# Mutating a nanobody against antibiotic biosynthesis monooxygenase

Target, antibiotic biosynthesis monooxygenase: MIARMWRGPVRKAQKQAYIEYLKETGLSDYAHTSGNRGVWLLCQDKGAEVEFTTLTLWDSIESIKAFAGEDYERARYYPRDREFLTRFDPKVEHFEVVEVAPR

Starting nanobody, numbered sequentially along the chain: DVQLVESGGGLVQPGGSLRLSCAASGFTFSRTDMGWFRQAPGKEREFIGAIFAPSGHTYYEVSEKGRFTISRDNSKNTLYLQMNSLRPEDTAVYYCAAPDPDSNDGLFVYWGQGTLVTVSS

All structures and binding changes here are computed predictions, not experimental observations.

## Candidate 1: T32->S

T32->S in CDR1 is predicted to bind better than the starting design and becomes the incumbent. Neither side chain holds a contact with the target, but CDR3 rearranges. Binder N104 trades its backbone hydrogen bond to target R76 for packing there and hydrogen bonds to the backbones of target A68 and Y77. Binder D105 stops resting against R76 and Y77. The benefit appears indirect.

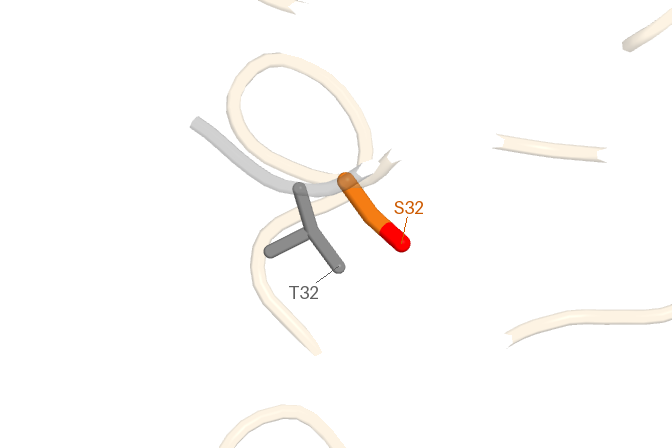
T32->S, with the old side chain gray and the new one orange; target residues, blue in close-ups, are too distant to appear. Here and below, any dashes link polar atoms that lie close in one sampled model; the description keeps to bonds found in a majority of the models.

## Candidate 2: S55->G

S55->G in CDR2 ranks lower than the incumbent. Serine hydrogen-bonds to target D29 and lies against H32 on the same helix. Glycine loses the bond and only grazes H32. Binder H57 picks up contact with H32, apparently too little to replace the hydroxyl.

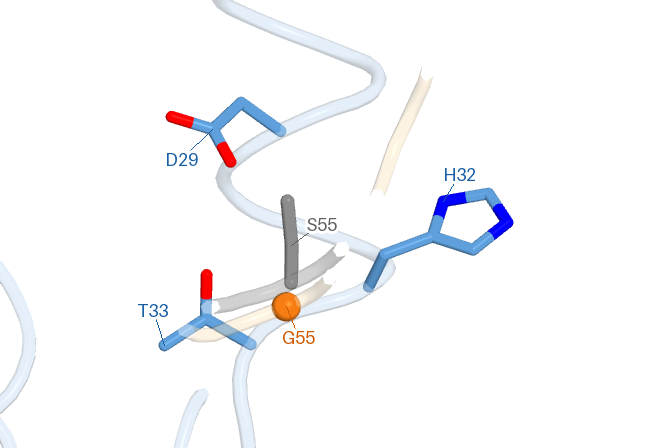
S55->G beside target D29, H32 and T33.

## Candidate 3: A50->F

A50->F in CDR2 is computed to be strongly unfavorable. Alanine just reaches target P79, and the mutant cannot be placed reliably on the target. The ring may be too large for this spot.

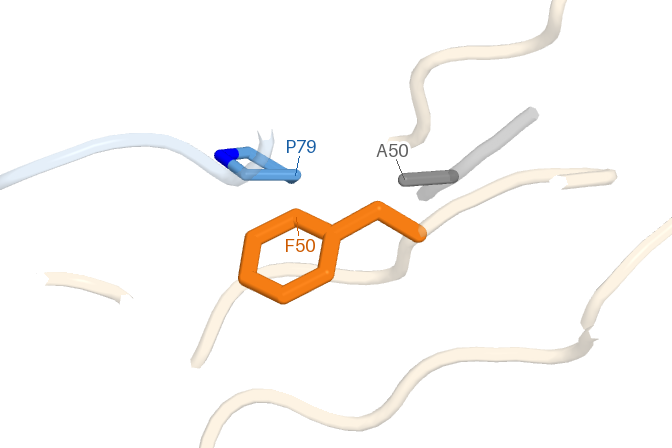
A50->F beside target P79.

## Candidate 4: N104->W

Predicted affinity is essentially unchanged by N104->W in CDR3, so the incumbent stays. Tryptophan preserves the hydrogen bonds to the backbones of target A68 and Y77 and the packing against target R76. Its extra contact with A68 brings no evident benefit.

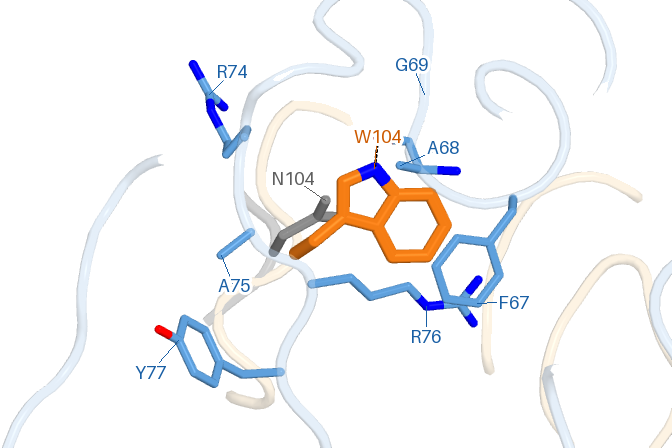
N104->W with target A68, R76, Y77 and their neighbors.

## Candidate 5: F52->R

With F52->R in CDR2, the nanobody is predicted to bind worse. Phenylalanine sits against target T25, D29, Y78 and P79. Arginine keeps Y78, forms a salt bridge with D29 and hydrogen-bonds to the target Y77 backbone, but leaves T25 and P79 and brings its positive charge close to target R76. Binder Y59 also loses target Y21 and E24. Repulsion and lost packing plausibly outweigh the new bonds.

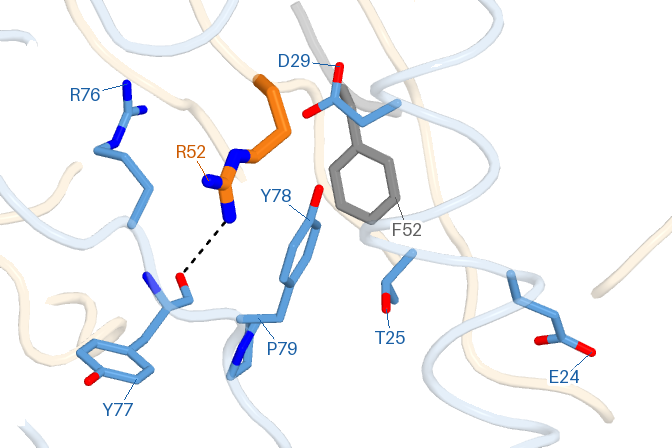
F52->R among target T25, D29, R76, Y77, Y78 and P79.

## Candidate 6: F52->K and H57->L

Together, F52->K and H57->L in CDR2 rank far lower. They remove both the phenyl ring and a histidine that hydrogen-bonds to the target E24 backbone and touches target S28. No dependable bound structure emerges, and the cost cannot be divided between the mutations.

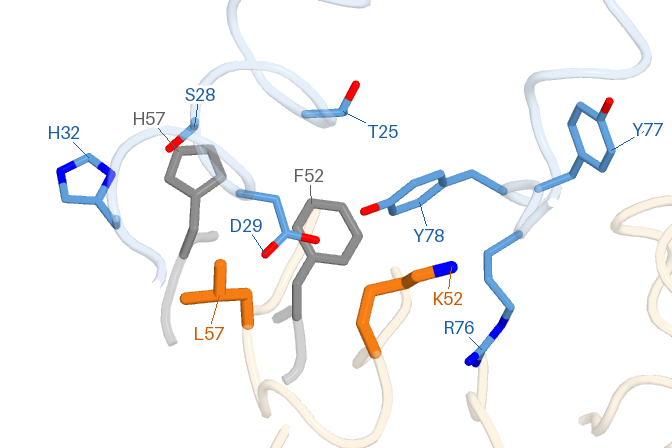
F52->K and H57->L near target T25, S28, D29 and Y78.

## Candidate 7: S103->E

S103->E in CDR3 ranks about level with the incumbent and is not kept. Both side chains only brush target R74, and glutamate forms no salt bridge despite its complementary charge.

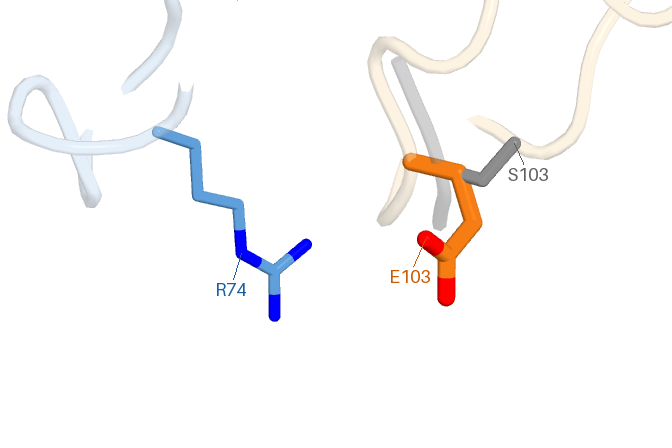
S103->E beside target R74.

## Candidate 8: P99->M

P99->M in CDR3 is computed to be favorable and joins S32 in the incumbent. Proline makes no lasting target contact, whereas methionine reaches target P79, already bordered by binder F47, F52 and F108. The flexible, nonpolar side chain probably fills out this hydrophobic cluster. Binder D105 also gains a backbone hydrogen bond to target R82.

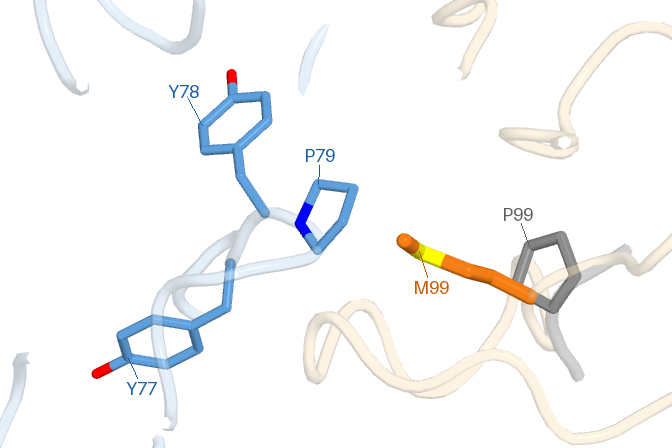
P99->M with target Y77, Y78 and P79.

## Candidate 9: A50->L

Predicted affinity is much lower with A50->L in CDR2. Leucine turns alanine's faint touch on target P79 into full contact, but binder F52 loses its own contact there. New hydrogen bonds to target S28 and Y77 do not compensate. As with phenylalanine at position 50, crowding is a likely cause.

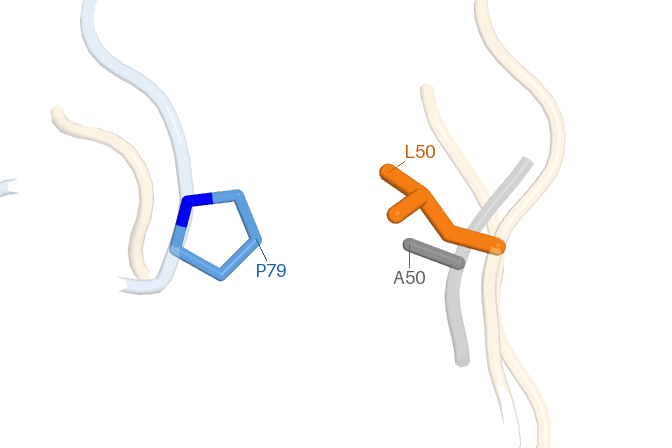
A50->L beside target P79.

## Candidate 10: D102->L and S103->K

The CDR3 pair D102->L and S103->K is predicted to bind better, and both enter the incumbent. Position 102 gives up a backbone hydrogen bond to target R74, while lysine at 103 lies along that arginine, which serine only skimmed. Binder G106 gains a backbone-to-backbone hydrogen bond with target Y77. The loop may sit better, though neither mutation can be credited alone.

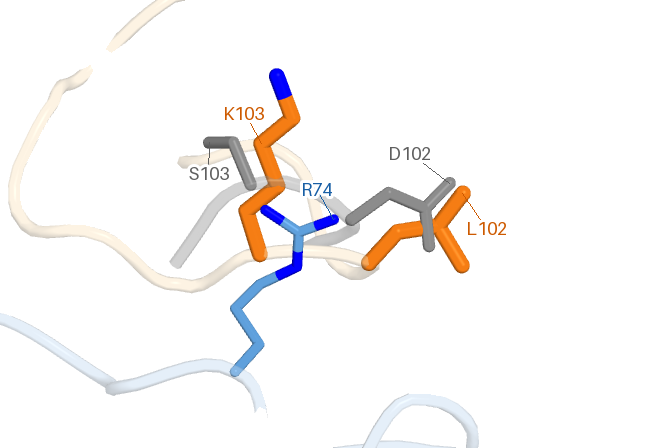
D102->L and S103->K beside target R74.

## Candidate 11: N104->E

N104->E in CDR3 ranks lower. Glutamate retains asparagine's packing on target R76 and backbone bond with target Y77, and adds salt bridges to target R74 and R76. Binder K103 loses R74 as L102 gains a backbone bond to it. The contacts do not readily explain the drop, although stripping water from a charge can cost more than salt bridges return.

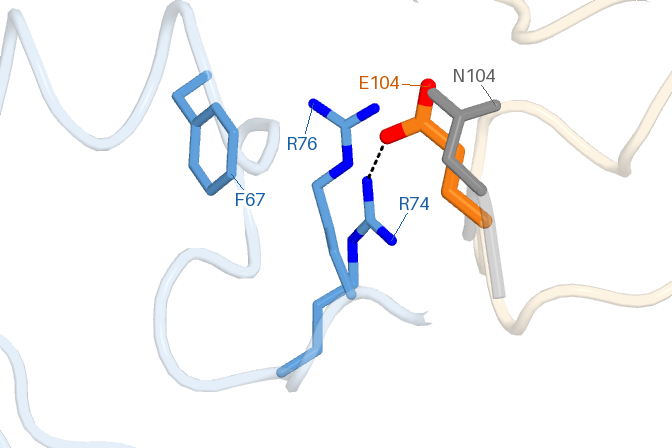
N104->E with target F67, R74 and R76.

## Candidate 12: R31->K and H57->Y

Combining R31->K in CDR1 with H57->Y in CDR2 is computed to be unfavorable. Lysine loses arginine's marginal contacts with target K65, A66 and G69. Tyrosine keeps the bond to the target E24 backbone and spreads across E24, S28, D29 and H32. Meanwhile binder F52 loses target T25 and D29, suggesting that the larger ring displaces a neighbor, although the two mutations are not separated.

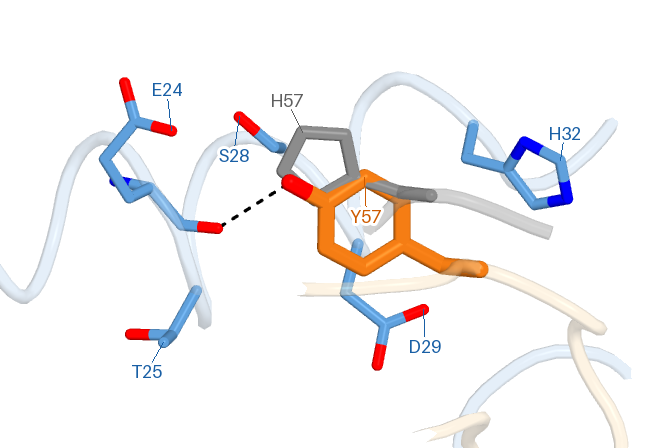
H57->Y against target E24, T25, S28, D29 and H32.

## Candidate 13: F52->I and A53->E

F52->I with A53->E, both in CDR2, is predicted to bind far worse. Of phenylalanine's partners, isoleucine keeps only target Y78. Glutamate preserves alanine's backbone bond to target R76 without adding a salt bridge, and binder Y59 lets go of target R80. Lost aromatic packing is a plausible cause, but glutamate may contribute.

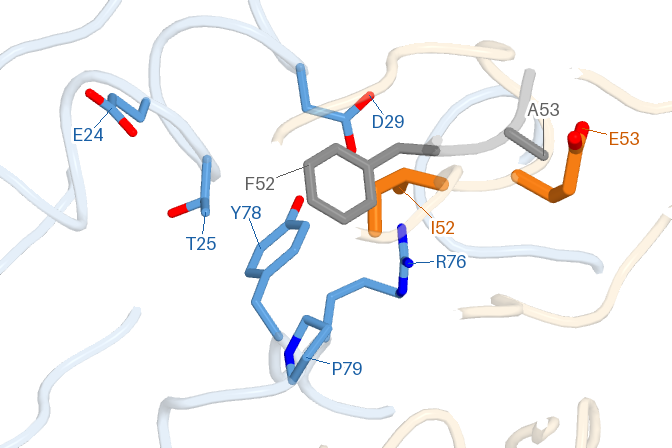
F52->I and A53->E near target T25, D29, R76, Y78 and P79.

## Candidate 14: Y59->K

Y59->K in CDR2 ranks far below the incumbent. Tyrosine spans target Y21, E24, T25 and R80 and hydrogen-bonds to R80. The mutant's placement is too uncertain to read contacts from, but losing the ring and putting a positive charge near R80 could both hurt.

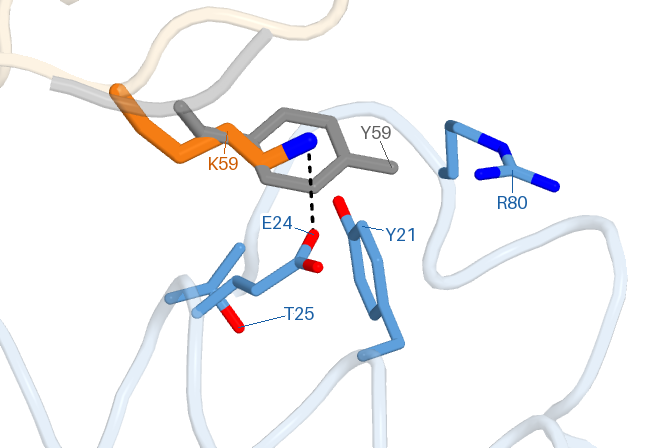
Y59->K with target Y21, E24, T25 and R80.

## Candidate 15: G106->N

Predicted affinity falls sharply with G106->N in CDR3. Glycine pairs its backbone with that of target Y77, while asparagine yields no trustworthy complex. This close approach may depend on glycine's small size or backbone freedom.

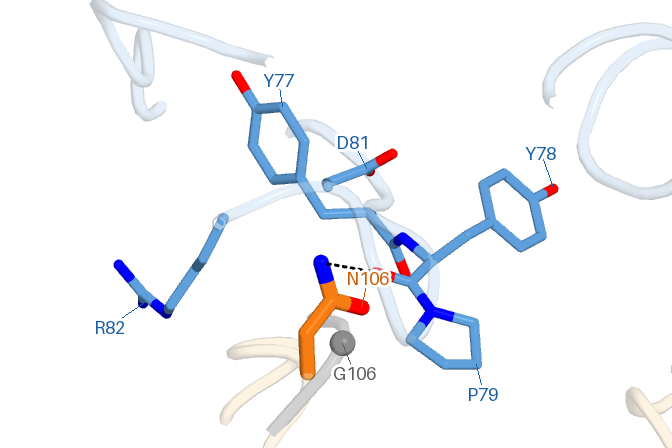
G106->N near target Y77, Y78, P79, D81 and R82.

## Candidate 16: D105->W

D105->W in CDR3 is computed to be unfavorable. The backbone hydrogen bond to target R82 survives, and tryptophan adds packing against target Y77 and P90. These contacts leave the decline unexplained.

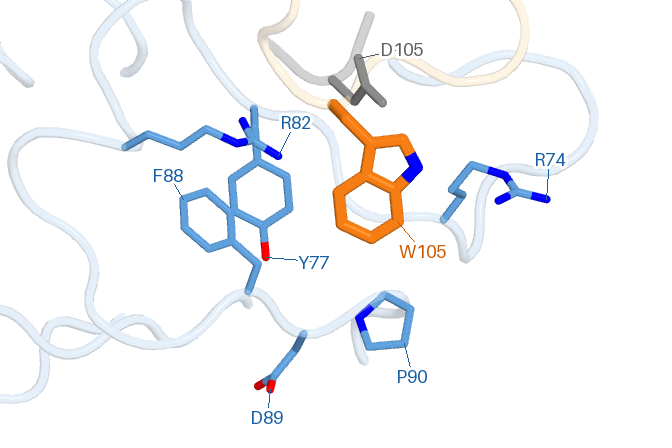
D105->W with target Y77, R82, P90 and nearby residues.

## Candidate 17: N104->G

The nanobody carrying N104->G in CDR3 is predicted to bind worse. Glycine keeps the backbone bond with target Y77 but loses the packing against target R76. Binder K103 also loses target R74, and binder G106 its bond with Y77, so a side chain here may help steady the loop.

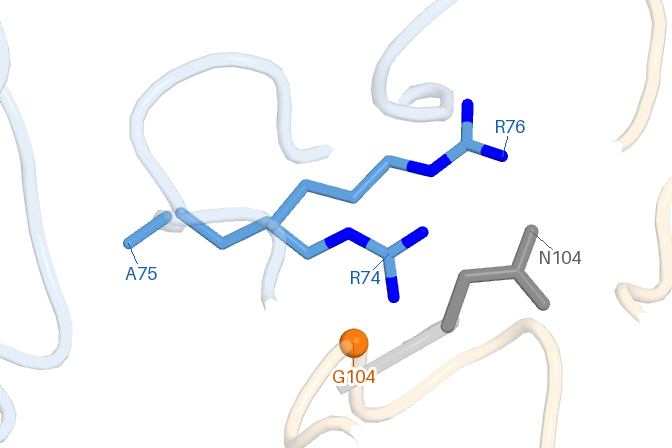
N104->G beside target R74, A75 and R76.

## Candidate 18: F108->I

F108->I in CDR3 ranks much lower. Phenylalanine rests on target P79, whereas isoleucine makes no consistent target contact. Backbone bonds from binder N104 to target Y77 and from binder D105 to target R82 disappear, as does packing of binder Y59 on target R80. The ring seems to support the wider interface.

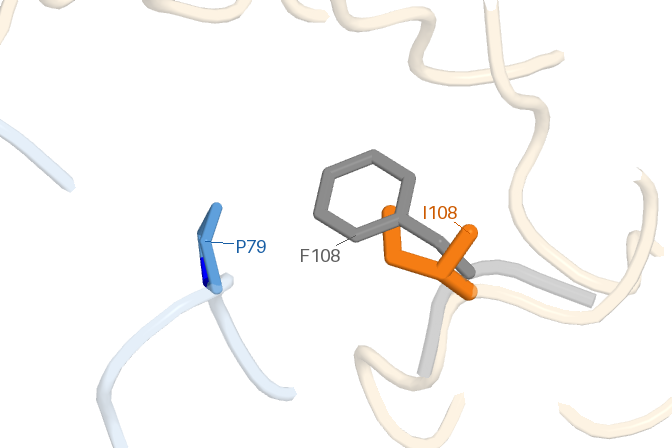
F108->I beside target P79.

## The final design and what the target wants

The best design is candidate 10, carrying T32->S, P99->M, D102->L and S103->K. It ranks far higher than the start, and its interface is predicted with confidence.

Final sequence: DVQLVESGGGLVQPGGSLRLSCAASGFTFSRSDMGWFRQAPGKEREFIGAIFAPSGHTYYEVSEKGRFTISRDNSKNTLYLQMNSLRPEDTAVYYCAAMDPLKNDGLFVYWGQGTLVTVSS

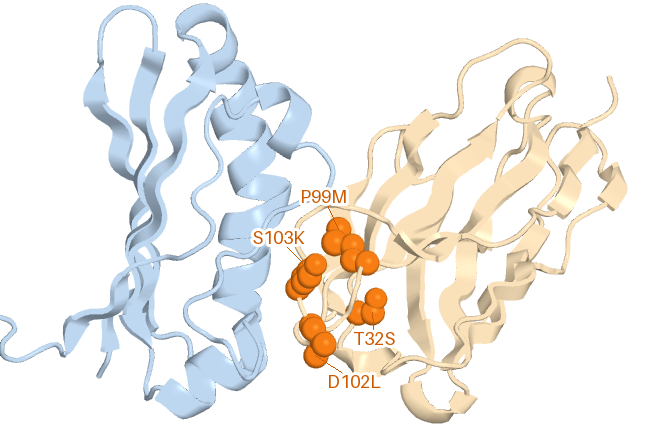
The final complex, with the target pale blue, the binder pale orange and side chains that differ from the start as orange spheres.

The predictions favor a hydrophobic cluster around target P79, built from binder F47, F52, M99 and F108, with a small alanine at 50. Along the helical surface from target Y21 to H32, they favor aromatic rings at binder 52 and 59 and a hydroxyl at 55. Binder H57 also contacts this surface but is never mutated alone. Binder D33 and E61 form salt bridges with target R76 and R80, though their contribution is untested.

Against the target stretch from R74 to R82, the preferred CDR3 makes backbone hydrogen bonds, with L102 and K103 together, asparagine or tryptophan at 104, aspartate at 105 and glycine at 106. Serine at binder 32 appears to help indirectly.

The predictions argue against enlarging binder positions 50 or 106, removing the rings at 52, 59 or 108, and putting glycine at 55 or 104. Extra contacts alone are a poor guide: new salt bridges from binder 52 or 104 and added packing from 105 all come with lower predicted affinity.